Student: The target is the MazG nucleotide pyrophosphohydrolase domain-containing protein from Erysipelothrix urinaevulpis, possibly just one domain of it: MMNNTIEIIQSMREKFGWDQTDSIPFLIDALHEEVLELKESLNEFDQAFQDELADVLMYAISIAIDKGYDIEKIIYEKAKKVEKREY

The starting binder is a 126-residue nanobody: QVQLVESGGGLVQAGDSLRLSCAASGRTLILQLIAWFRQAPGKEREFVAAIDWRGGSTYYADSVRGRFTISKDNAKNTVNLRMNSLKSEDTAIYYCAAMKPFAEFDPPNEENYKYWGQGTQVTVSS

How does it sit?

Tutor: It lies against a mostly helical surface. Numbering sequentially along each chain, the binder's R27, K100 and K114 form salt bridges with an acidic patch comprising target E34, E37, E40, E52 and D55. In CDR1, binder L29 and I30 hydrogen-bond to target E33 through their backbones. In CDR3, binder F102 nestles among target M12, W18, D55, M58 and Y59. None of these binders has been made or tested, so all structures and outcomes are predictions.

Student: Does L29F/F105W improve complementarity with the target?

Tutor: No, predicted binding worsens. Binder L29 rests against target F26, D29 and E33, and binder F105 against target F16. Larger rings may crowd these spots, but the mutant has no reliable pose to show it.

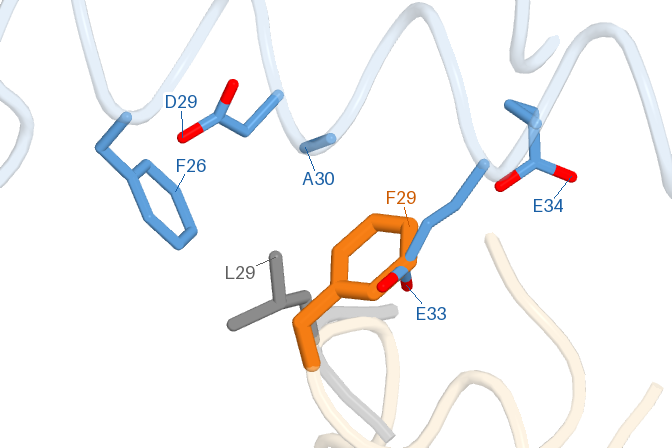
L29F overlaid on the earlier pose near target F26, D29 and E33, with the old side chain gray, the new one orange and target residues blue. The close-ups each come from a single predicted structure, whose polar contacts are dashed; the discussion ignores those that don't recur across predictions.

Student: What's the effect of A103I/E104D/K114R?

Tutor: Neutral, as modelled. Binder positions 103 and 104 make no lasting contact either way. R114 keeps the salt bridge to target E52 and trades E37 for D51, plausibly an even exchange, though binder I30 loses its backbone hydrogen bond.

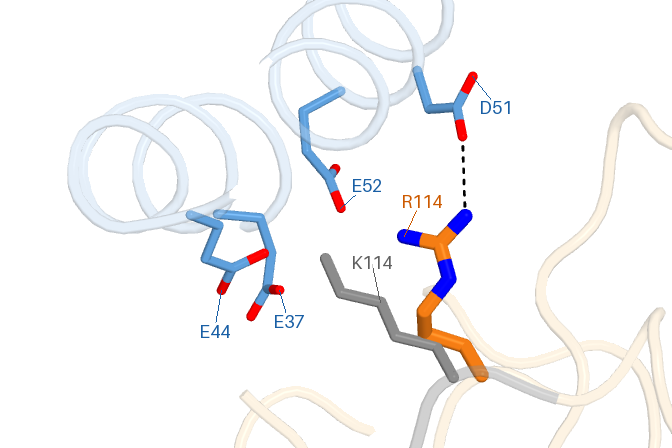
K114R with target E37, D51 and E52.

Student: Does binding rise after R54K/Y115R?

Tutor: No, the prediction stays flat. Binder R54 pairs with target D22 and touches W18 and F26, while binder Y115 hydrogen-bonds to target E37. Positive replacements could suit those acids, but the mutant's placement is uncertain.

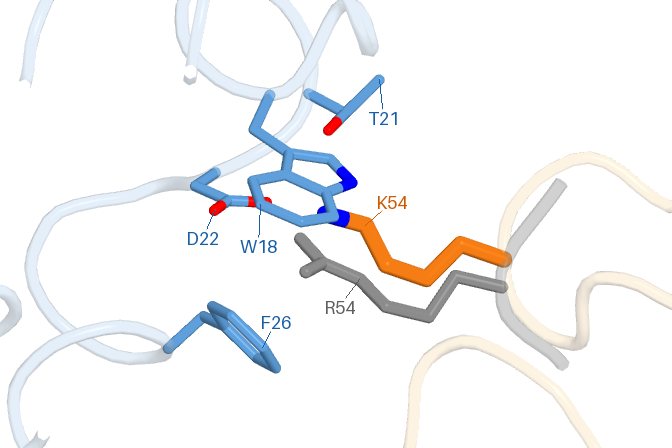
R54K overlaid on the earlier pose near target W18, D22 and F26.

Student: Does T28S/F102H do anything to binding at all?

Tutor: Not really, it's predicted to be neutral. Binder T28 only grazes target E33, but F102 has many neighbors, so a more polar ring there might seem costly. With no dependable pose, the tie goes unexplained.

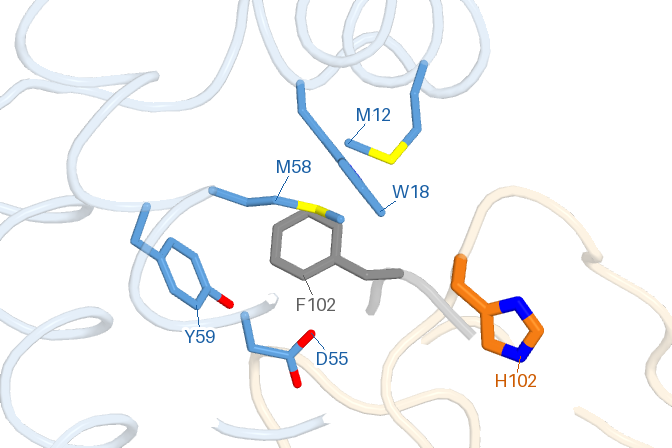
F102H overlaid on the earlier pose among target M12, W18, M58 and Y59.

Student: Does T28H/I30H/K100H make a better fit?

Tutor: No, modelled binding worsens, and the pose is unresolved. Mostly uncharged histidine probably cannot replace binder K100's salt bridges to target E34, E52 and D55. Binder I30's packing against target A30 and E37 may suffer too.

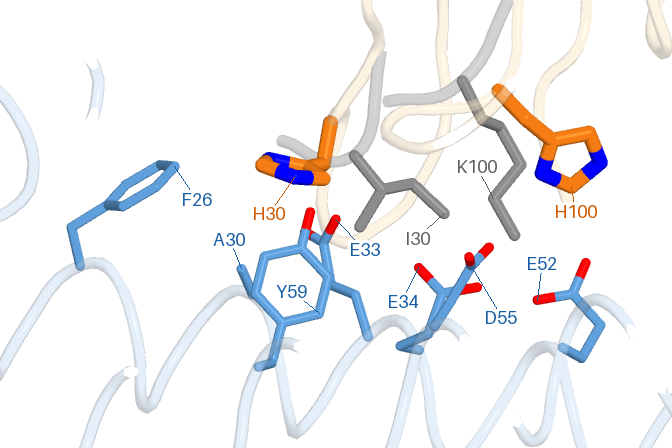
I30H/K100H overlaid on the earlier pose near target A30, E34, E52 and D55.

Student: What does R54S/F105I/K114L do?

Tutor: Negative, by prediction. It removes the binder charges that pair with target D22, E37 and E52, plus the ring beside target F16. Lost attraction is a likely cause, though no trustworthy pose emerges.

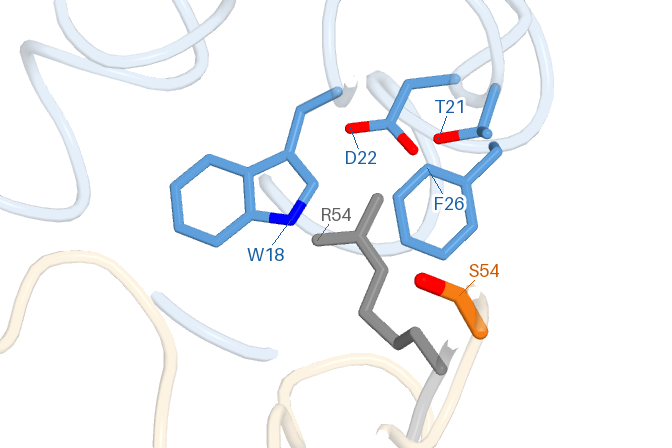
R54S with target W18, D22 and F26.

Student: Does binding go up with Q32L/D52N/E104P?

Tutor: No, computed binding stays level. Binder L32 leans on target W18 as the glutamine does, and binder positions 52 and 104 still lack stable contacts. Binder R54 slips off W18 with no evident net cost.

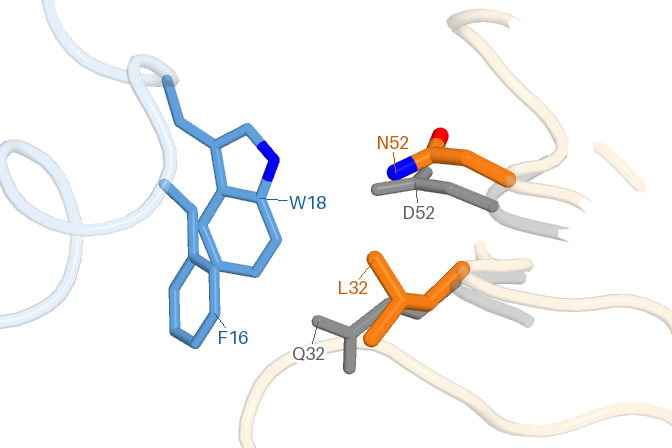
Q32L/D52N with target F16 and W18.

Student: Does R27N/Q32K/F102H change anything?

Tutor: Yes, it weakens predicted binding and leaves the pose unclear. Asparagine cannot reproduce binder R27's salt bridges to target E37 and E40, and K32 puts a charge by target W18. F102H also occurs in a neutral mutant, so I suspect those two more.

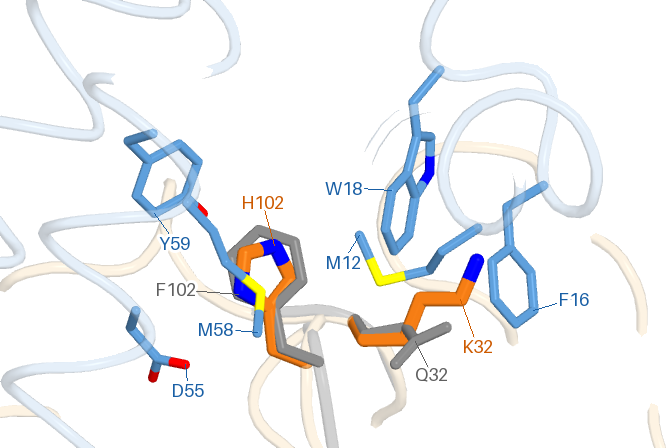
F102H/Q32K overlaid on the earlier pose near target M12, W18 and Y59.

Student: Does P101K/F102W/F105M improve complementarity?

Tutor: Yes, predicted binding improves greatly, making this the running best. Binder W102 keeps the phenylalanine's partners and also reaches target I9 and R13, suggesting that the larger ring fills the pocket better. Binder K101 retains the proline's contact with target W18, adds Y59 and forms a salt bridge with D22. Binder M105 still touches target F16.

Elsewhere, binder L29 gains target A30, and binder R54 exchanges target W18 for a hydrogen bond to T21's backbone. The three mutations arrive together, so none gets sole credit.

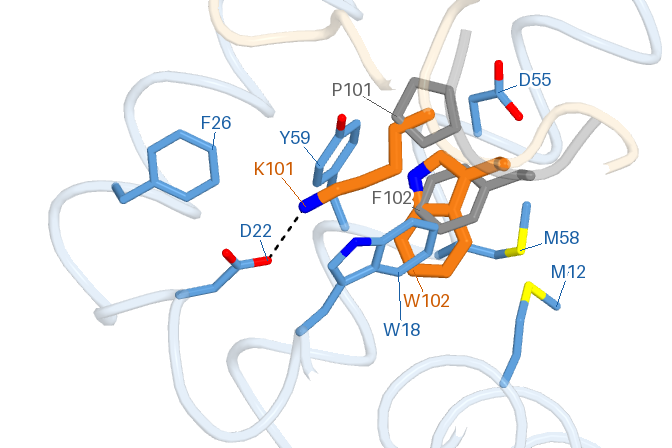
F102W/P101K with target M12, W18, D22 and Y59.

Student: What's the effect of adding T28M/E104D?

Tutor: Positive in the model, and it becomes the running best. Binder position 28 still just brushes target E33, and 104 has no regular partner, so the contacts don't explain the gain.

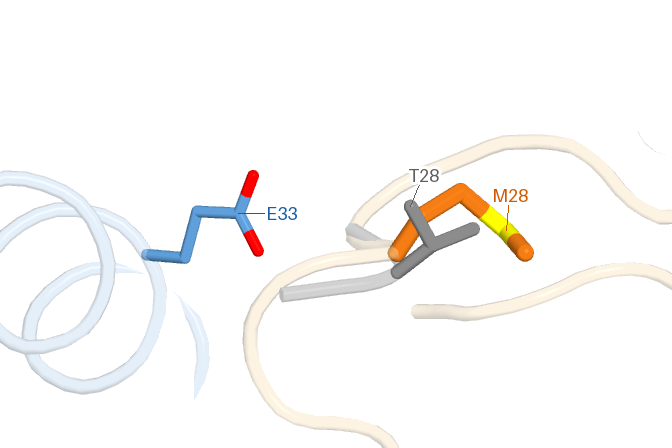
T28M beside target E33.

Student: Does binding rise after L29Y/M105W?

Tutor: No, it's predicted to fall sharply, with no credible pose. Bulky aromatics again replace the binder residues facing target F26 and F16, so crowding is plausible at either site.

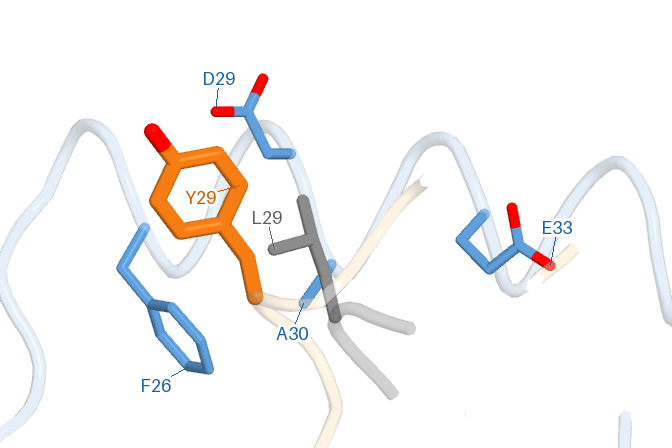
L29Y with target F26, D29, A30 and E33.

Student: Does R27T/L29P affect binding at all?

Tutor: Yes, it greatly weakens computed binding. Threonine lacks binder R27's charge and reach toward target E37 and E40. Proline has no backbone NH, which could disrupt the hydrogen bond to target E33. Both are inferences, since the pose is indeterminate.

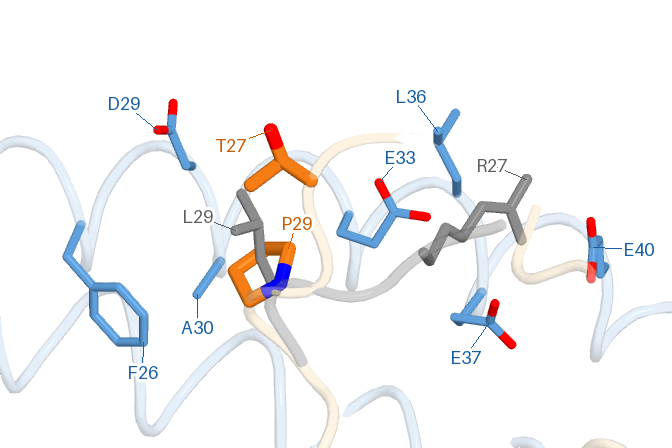
L29P/R27T with target F26, E33, E37 and E40.

Student: Does R27K/M105F give a closer match?

Tutor: No, predicted binding is much worse, and the placement is doubtful. Lysine keeps the charge but lacks arginine's broad, flat tip for engaging target E37 and E40. Alternatively, restoring phenylalanine beside target F16 may not suit the remodelled CDR3.

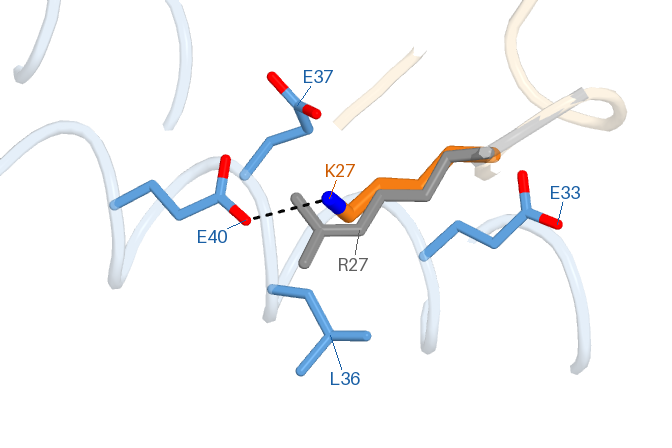
R27K with target E33, L36, E37 and E40.

Student: A verdict on M28V/Q32W/K100H?

Tutor: Negative, as predicted. Binder K100's three salt bridges give way to one hydrogen bond with target D55, the likeliest cost. Binder W32 gains target F16 but loses the hydrogen bond that Q32 makes to W18 in the running best. Binder W102 loses target I9, and V28 remains peripheral.

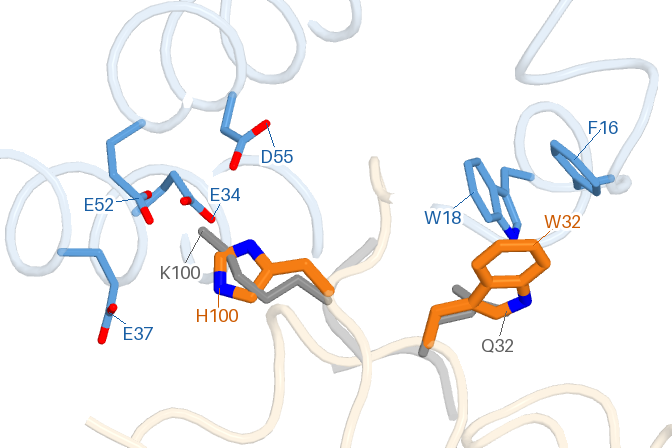
K100H/Q32W with target F16, W18, E34, E52 and D55.

Student: Does binding increase with R54W/K114Y?

Tutor: No, modelled binding falls. Binder W54 still touches target F26 but cannot pair with D22. Binder Y114 swaps salt bridges with target E37 and E52 for a hydrogen bond to E44. Neutral rings seem poor substitutes for charges here.

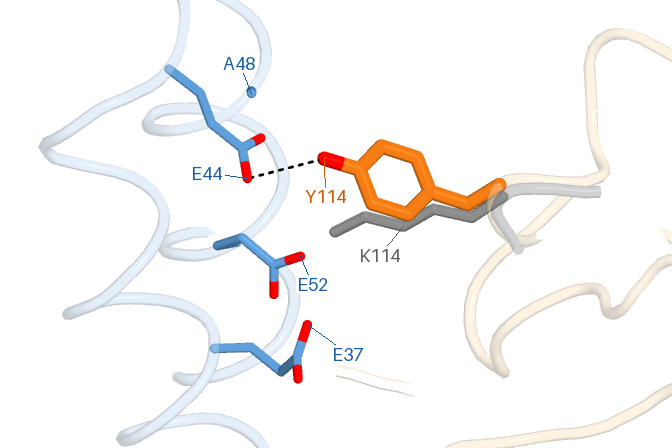
K114Y with target E37, E44 and E52.

Student: Does R27Y/L29F/Y115L do anything?

Tutor: Yes, it weakens predicted binding severely, and no firm pose results. Target E37 would lose both binder R27's charge and Y115's hydroxyl, while a ring again displaces L29. Any of these could contribute.

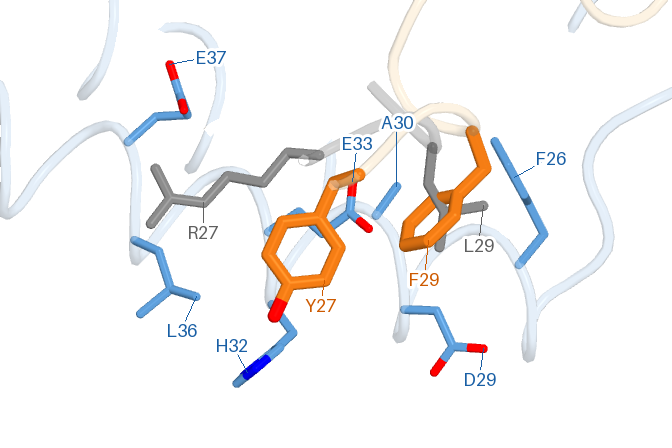
R27Y/L29F overlaid on the earlier pose near target F26, E33 and E37.

Student: Does L29A/R54I/M105L improve the fit?

Tutor: No, computed binding worsens greatly. Alanine would cover less of target F26, isoleucine cannot pair with target D22, and branched leucine may sit differently against target F16. Without a convincing pose, these remain guesses.

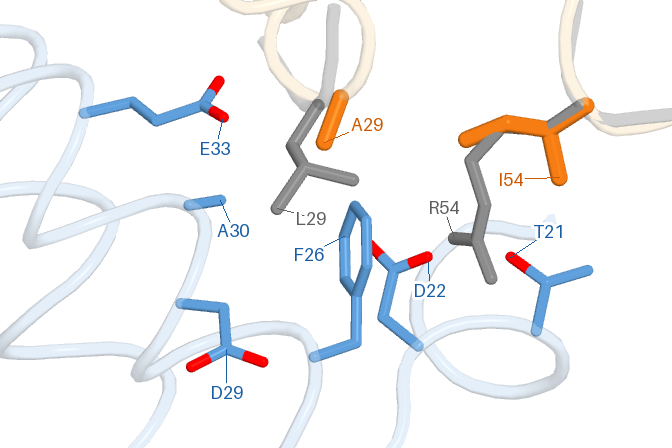
L29A/R54I with target D22, F26 and E33.

Student: What's the effect of Q32V?

Tutor: Positive, by prediction, so it joins the running best. Valine gives up the hydrogen bond to target W18 but still packs against it, and binder M105 now reaches W18 too. A compact nonpolar residue may leave room for that. This lone mutation earns the credit, whereas leucine, lysine and tryptophan appear only in combinations that bring no gain.

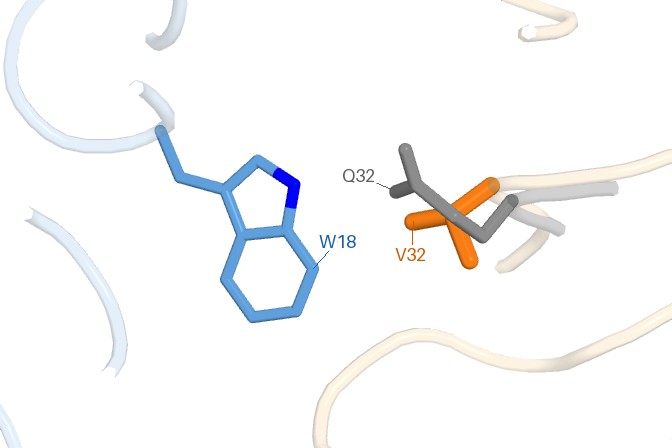
Q32V beside target W18.

Student: Does binding rise after I30M/R54T/D104E?

Tutor: No, the prediction drops steeply and the pose is unreliable. In the running best, binder I30 packs against target E33, E34 and E37, binder R54 pairs with target D22, and binder D104 now pairs with target K15. Threonine removes a charge, and the other mutations may upset the geometry.

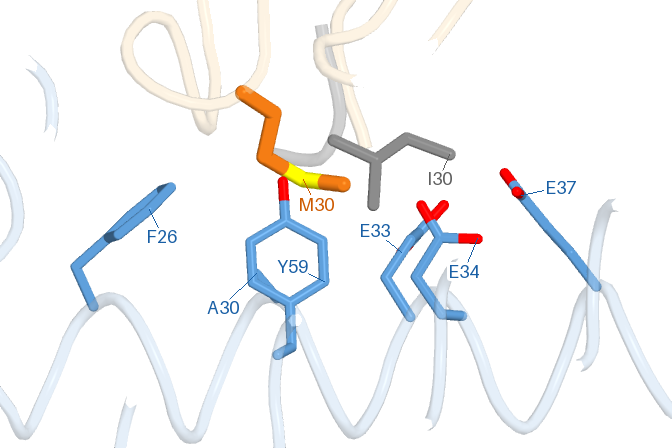
I30M with target E33, E34 and E37.

Student: Which design is best overall?

Tutor: The one carrying T28M/Q32V/P101K/F102W/E104D/F105M. Its predicted binding is far better than the start's, and its interface is modelled with confidence: QVQLVESGGGLVQAGDSLRLSCAASGRMLILVLIAWFRQAPGKEREFVAAIDWRGGSTYYADSVRGRFTISKDNAKNTVNLRMNSLKSEDTAIYYCAAMKKWADMDPPNEENYKYWGQGTQVTVSS

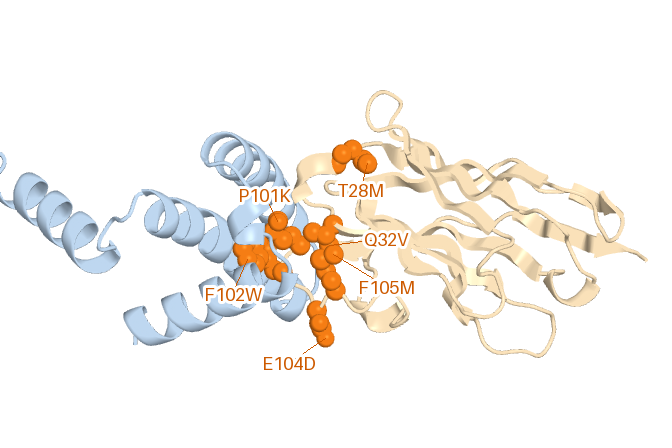
The final complex, with the target pale blue, the binder pale orange and side chains that differ from the start as orange spheres.

Student: So what does this target want from a binder?

Tutor: The predictions favor nonpolar packing flanked by positive charges. For packing, they favor binder W102 in the pocket lined by target I9, M12, W18, M58 and Y59, with compact V32 on target W18 and flexible M105 across F16 and W18. Aliphatic L29 and I30 lie along the helix bearing target E33 and hydrogen-bond to it through their backbones.

For charge, they favor binder R27 facing target E37 and E40, K100 facing E34, E52 and D55, K114 facing E52, and R54 and K101 facing D22. Binder Y115 hydrogen-bonds to target E37, and binder D104 offers an acid to target K15.

They disfavor removing the positive charge at binder 27, 54, 100 or 114, resizing L29, or putting tryptophan at 105. Most of that evidence comes from combined mutations, often with uncertain poses, so the overall pattern is firmer than any single position.